# Designing a minibinder against a RadC family protein

The surface this binder covers, on a RadC family protein from Bacillota, is mostly helical. It is rich in leucine, with some charged and polar side chains among the hydrophobic ones and a few loop residues nearby. The binder is a 67-residue miniprotein.

Target sequence: MAKRISIYQVKLEKVKSFHYGYDEKQIKMPRDVADIFRHYFETFCSTDRENFIVMFLNTKNRIVGVSTVHVGSLDSSIVHPREVYTEALLHKAASIIVCHNHPSGDVSPSREDVAVTRNLQQAGELLGISVLDHIILGENTYYSLKERGDM

Starting binder: DRDVRALFARVLLGGIDLDDERNLRAFAERASQFPGDTERIDQLADIFFSPETVRRFRRARRAIESQ

This is the structural model for those sequences.
């Protein structure tokens, strides 16, 4: 009896879009990146949970996509490089910026936040896709791991 | 680099099932074309593939390199 052989393809599906005025130069400034992430977070995310968000950029620092990769506590075993970089490859991203929120409002990075960042950096270096920053969102403030020397 | 990125993108995005021995062999043949990147490719394989797939990949690549 013949057996079923299934053929699959992986594609991006655009869920929603939003308009946001930004200059590609602003992507180099942590405050401006944090403002974009906050707009996304407040508009599309569950604000009472931790959300891990990835912004995908091309070689000209244009944002080609933003995705919520994980909802819940961060852990390097949960936020795995494979899921992040599979989507980055689909976007043909040259670089990424990652973000998560602390529902407590305290933006101090945990040990797990730093570990996740390091794991993503290692995979990114091997793939040639740079991790430019990790932004932590609090109530009305942010913490940039890059700016503070934690990455 | 771009060539190593394309190697993994083809598998990850193209729906290529590495449990299929023909697909695994083709991937290993393509990987052998980047001899200066062997360590980088091994590290990426450890990140993206199961331990069994990694073992099969490394065996296939060594067989190809011994030809």

Every structure and outcome here is an in silico prediction, and nothing is measured. Each trial makes one or more substitutions in the best binder so far, called the reference, and is compared with it.

## Trial 1: D1S, Q43R and F49Y

Binder residues Asp1 and Phe49 lie in loops, and Gln43 in helix 3. The starting design has no reliable placement on the target, so none has defined contacts.

With all three replaced, the modelled interaction gets much stronger, and this variant becomes the reference. Ser1 grazes the target's Leu126, Arg43 lies against that same leucine, and Tyr49 meets target Arg82. Arginine's long aliphatic stem can cover a leucine, and an aromatic ring suits an arginine neighbour, but the credit cannot be divided among the three.

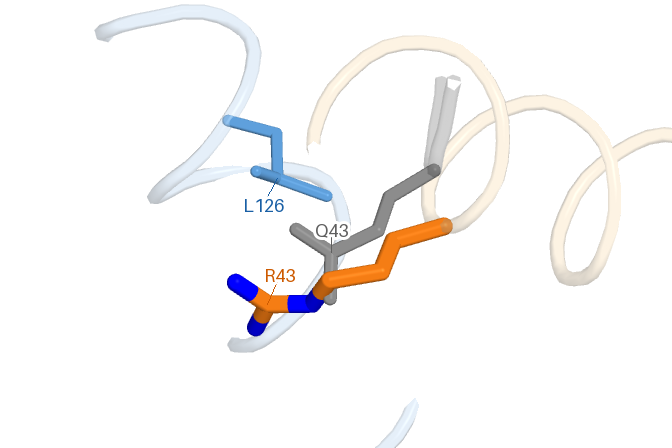
Q43R beside Leu126, with the old side chain in gray, the new one in orange and the target in blue. Here and below, any dashes link polar atoms that lie close in one sampled model; the text counts only contacts that most of the models share.

## Trial 2: G15Q

Binder Gly15, in the loop after helix 1, just brushes target Val10. Glutamine here ranks far worse, and the model can no longer place the binder with confidence. The loop may need glycine's backbone freedom, or lack room for a side chain.

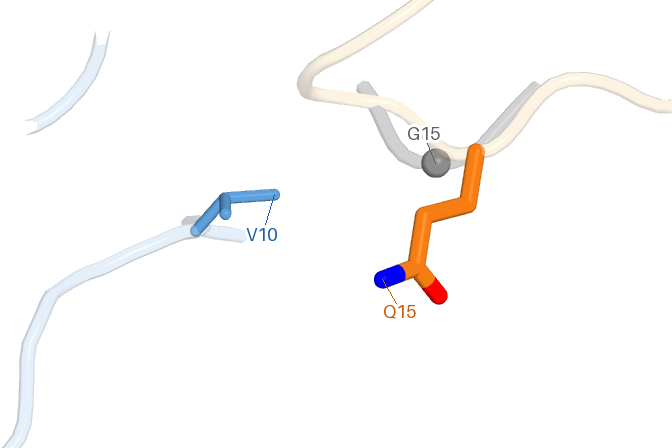
G15Q near target Val10.

## Trial 3: L12A, G14Y and L44Q

In the binder's helix 1, Leu12 rests against target Arg82, while Gly14 skims target Tyr8 and Val10. Leu44, in helix 3, sits on the target's Ala123, Leu126 and Leu127.

The modelled interaction becomes much weaker, with no dependable binding mode. Shortening one leucine, making another polar and adding a large ring could each be harmful, and this trial cannot separate them.

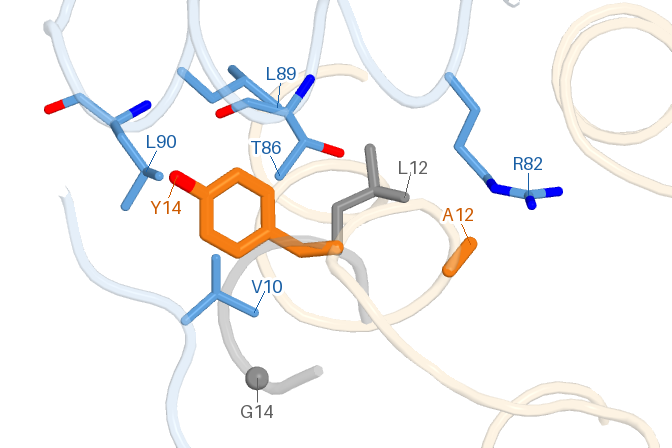
G14Y and L12A laid onto the reference pose, with target Val10, Arg82, Thr86, Leu89 and Leu90.

## Trial 4: F48Y

Binder Phe48, in helix 3, contacts the target's Pro81, Arg82, Tyr85, Ala123 and Leu127, and its backbone hydrogen-bonds to Arg82. The tyrosine variant ranks far worse, and its position on the target becomes uncertain. The added hydroxyl probably finds neither space nor a partner in this largely nonpolar recess.

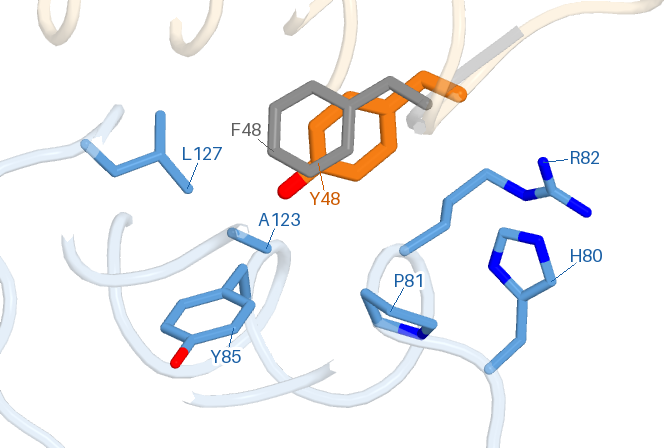
F48Y among target His80, Pro81, Arg82, Tyr85, Ala123 and Leu127.

## Trial 5: R5E

From helix 1, binder Arg5 lies across target Leu89, Leu127 and Ile129 and hydrogen-bonds to the backbone of Leu127. Reversing its charge greatly weakens the modelled interaction and leaves the docking unresolved. Glutamate is shorter and cannot donate a hydrogen bond to a backbone carbonyl, which likely explains the loss.

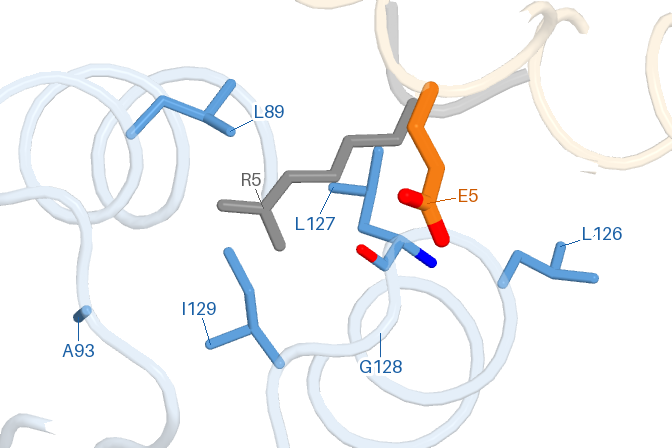
R5E with target Leu89, Leu127, Ile129 and their neighbours.

## Trial 6: F8L, G14K and R40K

Two of these binder residues make only glancing contact from helix 1: Phe8 with target Leu127, and Gly14 with target Tyr8 and Val10. Arg40, in helix 3, leans on target Leu126.

This combination ranks far worse and yields no trustworthy complex. Both variants that replace Gly14 fare badly, but each carries other substitutions, so the glycine is only a suspect.

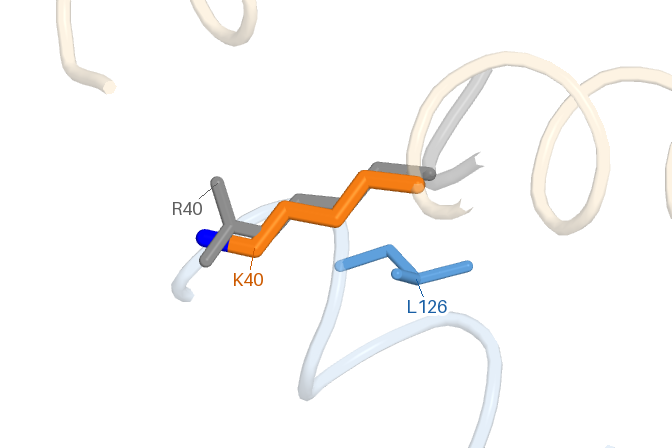
R40K beside target Leu126.

## Trial 7: A9V

The methyl group of binder Ala9, in helix 1, meets target Leu89. With valine, the modelled interaction is much weaker and the binder has no settled placement. The two surfaces may approach too closely here to admit a larger side chain.

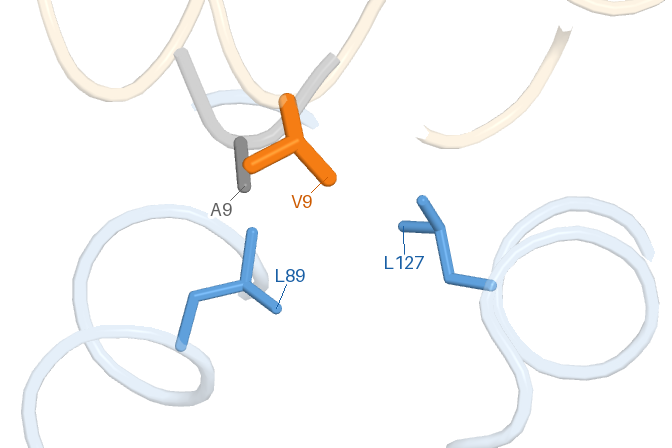
A9V with target Leu89 and Leu127.

## Trial 8: A9L

The same binder alanine, facing target Leu89, now becomes leucine, which is longer than valine but better suited to a helix. It too ranks far worse, without a credible pose. Size therefore looks a likelier problem than helix preference.

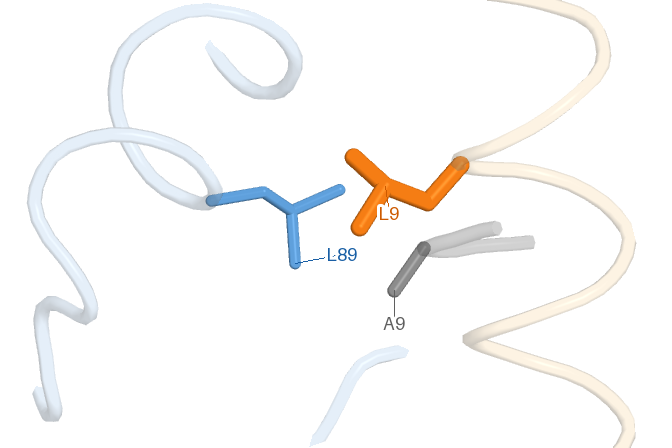
A9L next to target Leu89.

## Trial 9: L13D

Binder Leu13, late in helix 1, nestles against target Leu89 and Leu90 and makes a main-chain hydrogen bond with target Val10. Aspartate leaves the modelled interaction far weaker and the complex poorly defined. It presumably trades good hydrophobic contact for a charge that is costly to bury against two leucines.

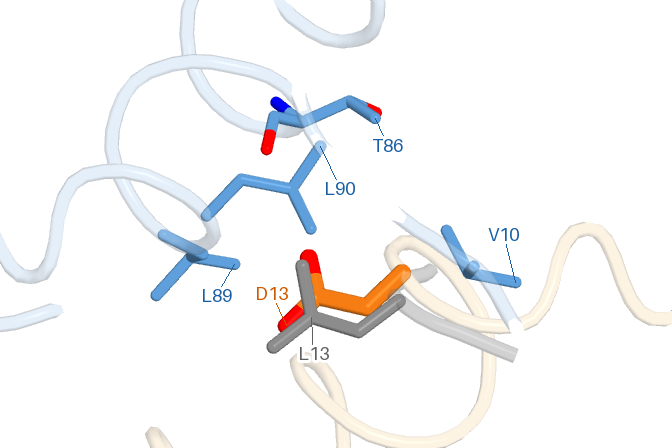
L13D with target Val10, Thr86, Leu89 and Leu90.

## Trial 10: G15F

Binder Gly15, lightly touching target Val10, is replaced this time by an aromatic residue. The variant ranks far worse and cannot be docked reliably. Since polar and hydrophobic side chains both fare poorly, the constraint is probably space or loop geometry.

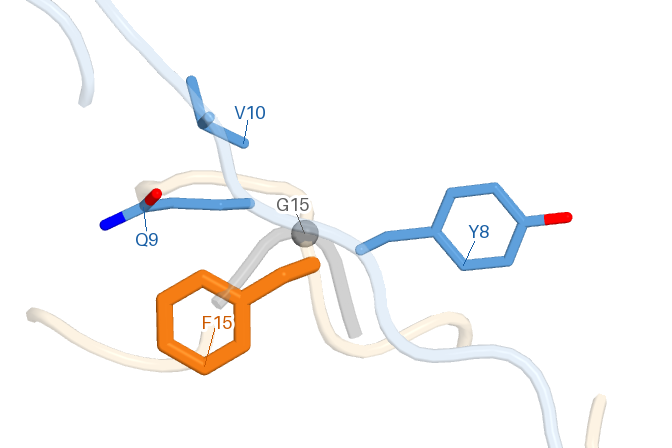
G15F laid onto the reference pose, with target Tyr8, Gln9 and Val10.

## Trial 11: F48L

This substitution returns to binder Phe48, whose ring sits among target Pro81, Arg82, Tyr85, Ala123 and Leu127. Leucine makes the modelled interaction much stronger and is carried into the new reference.

Leu48 keeps the contacts with Pro81 and Arg82 and the backbone hydrogen bond, but gives up Tyr85, Ala123 and Leu127. Elsewhere, binder Leu12 gains target Leu89 and binder Ile47 gains target Asn119, while binder Arg5 loses target Ile129. A smaller nonpolar side chain may let both helices settle more comfortably, even though it touches less itself.

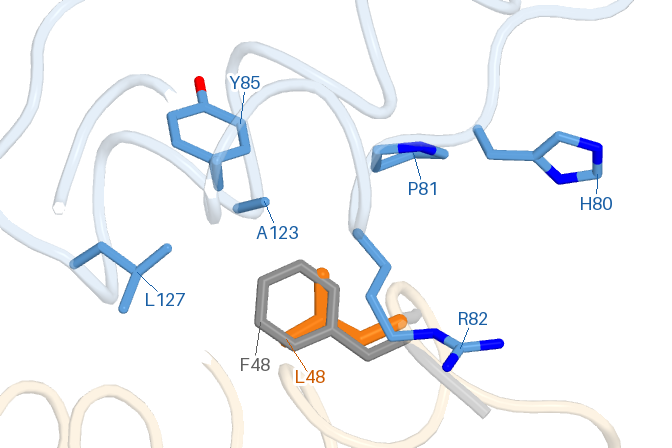
F48L among target His80, Pro81, Arg82, Tyr85, Ala123 and Leu127.

## Trial 12: R10P

Binder Arg10, in helix 1, has no lasting contact with the target. The proline variant ranks better and takes over as the reference.

Pro10 makes no consistent contact either. Binder Ser1 gains a main-chain hydrogen bond with target Leu126, while binder Leu12 and Ile47 lose target Thr86 and Asn119, respectively. Proline usually disturbs a helix and might reposition this one, but the contacts do not clearly explain the gain.

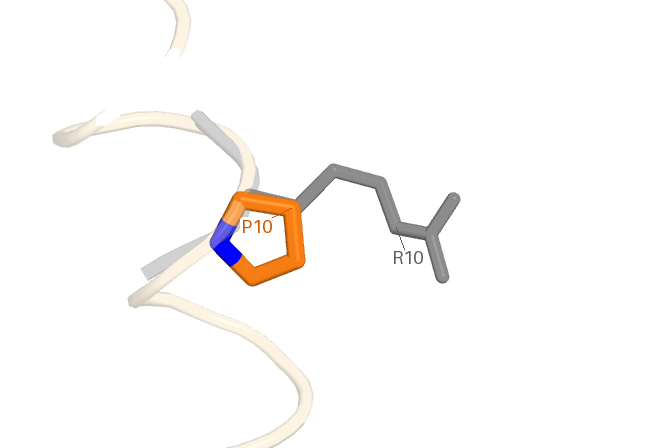
R10P, with no target residue close enough to be drawn.

## Trial 13: R5F, R43V and L48W

Binder Arg5 touches target Leu127 and hydrogen-bonds to its backbone, and binder Arg43 covers target Leu126. Binder Leu48 lies against target Pro81 and Arg82, with a backbone hydrogen bond to the latter.

The modelled interaction weakens sharply, and no convincing pose remains. Phenylalanine cannot make the arginine's hydrogen bond, valine has less reach, and tryptophan may crowd position 48. Any of these could be responsible.

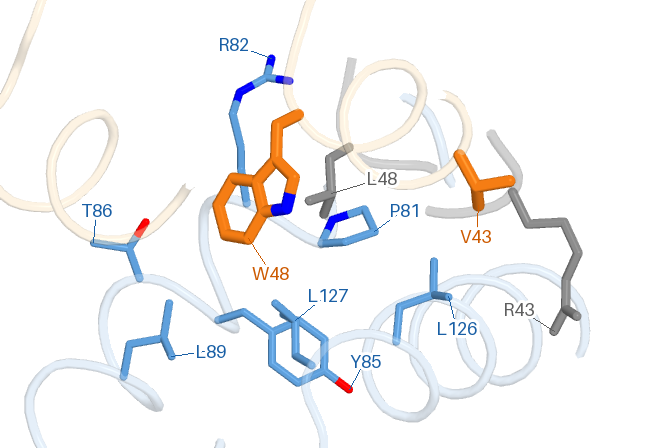
L48W and R43V, with target residues including Pro81, Arg82, Tyr85, Leu126 and Leu127.

## Trial 14: L44M

Binder Leu44 rests on the target's Ala123, Leu126 and Leu127. Methionine, though a conservative replacement, ranks far worse.

Met44 touches the same three residues, and binder Val4 even gains target Leu126, so the contacts do not account for the drop. Perhaps branched leucine fits this patch more snugly than a flexible, linear chain.

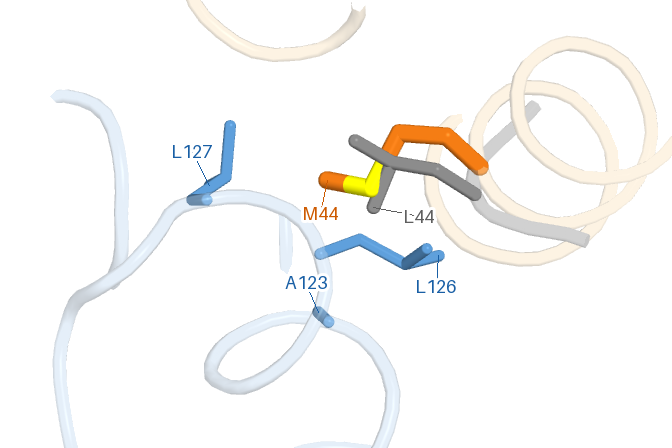
L44M against target Ala123, Leu126 and Leu127.

## Trial 15: A9L

Binder Ala9 still faces target Leu89, and leucine is now tested alongside Pro10 and Leu48. Once again the modelled interaction is much weaker. This time the binder keeps a defined pose, with Leu9 touching Leu89, but the extra bulk may hold helix 1 away from its best fit.

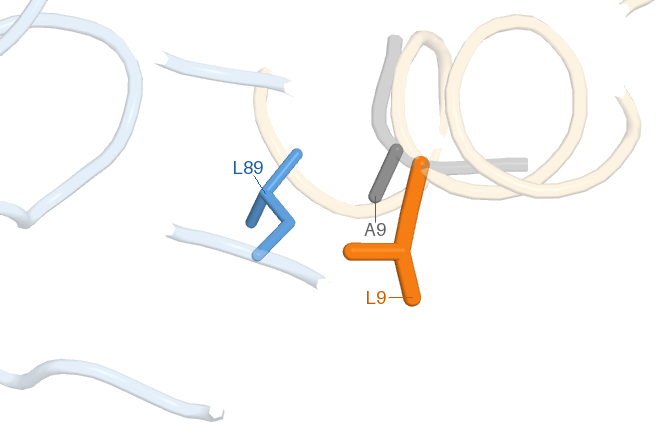
A9L facing target Leu89.

## Trial 16: R5A, R43L and L44M

Binder Arg5 contacts target Leu127 and bonds to its backbone, binder Arg43 lies on target Leu126, and binder Leu44 spans target Ala123, Leu126 and Leu127.

Together the substitutions rank far worse. All three new side chains keep those nonpolar contacts, but Ala5 loses the hydrogen bond. L44M alone already causes a large drop, so the effects of the other two remain uncertain.

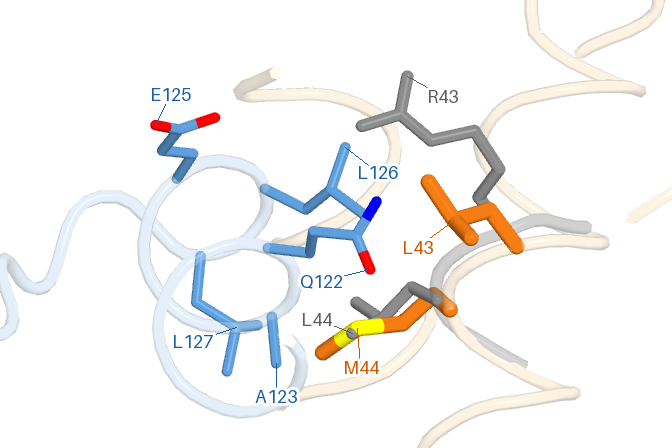
L44M and R43L with target Gln122, Ala123, Glu125, Leu126 and Leu127.

## The resulting design

The best design overall comes from trial 12 and carries D1S, R10P, Q43R, F48L and F49Y. It ranks far better than the start and has a confidently predicted interface.

Final binder: SRDVRALFAPVLLGGIDLDDERNLRAFAERASQFPGDTERIDRLADILYSPETVRRFRRARRAIESQ

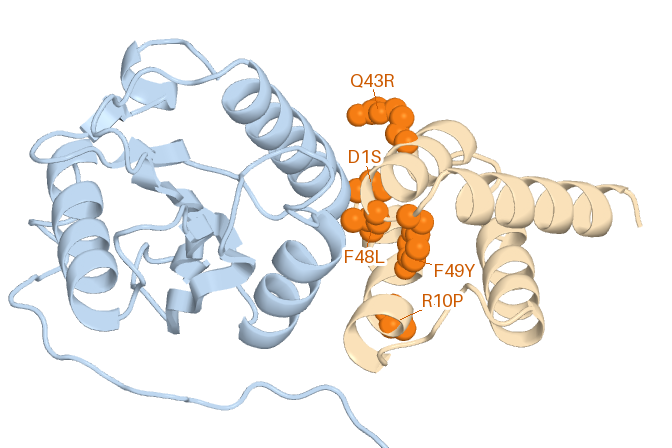
The final complex, with the target in pale blue, the binder in pale orange and the side chains that differ from the start as orange spheres.

## What this target wants from a binder

The predictions favor closely fitted aliphatic side chains on two binder helices. Helix 1 presents Ala9, Leu12 and Leu13 to target Leu89, with Leu12 also reaching Arg82 and Leu13 reaching Leu90. Helix 3 sets Leu44 on target Ala123, Leu126 and Leu127, and Leu48 on Pro81 and Arg82. Binder Ile47, never varied, adds contacts with target Pro81, Gln122 and Ala123.

Around this core, the predictions favor arginine at binder position 5, where it can hydrogen-bond to the backbone of target Leu127. Binder Arg40, Arg43 and the Ser1 backbone engage target Leu126, and binder Tyr49 meets target Arg82, though none of these is tested alone. Proline is favored over arginine at binder position 10, for reasons that remain unclear.

The models argue against added bulk at binder positions 9 and 15, aromatic rings at 48, acidic residues at 5 and 13, and methionine at 44. On this surface, predicted binding appears to depend more on the size and shape of each side chain than on how much it touches.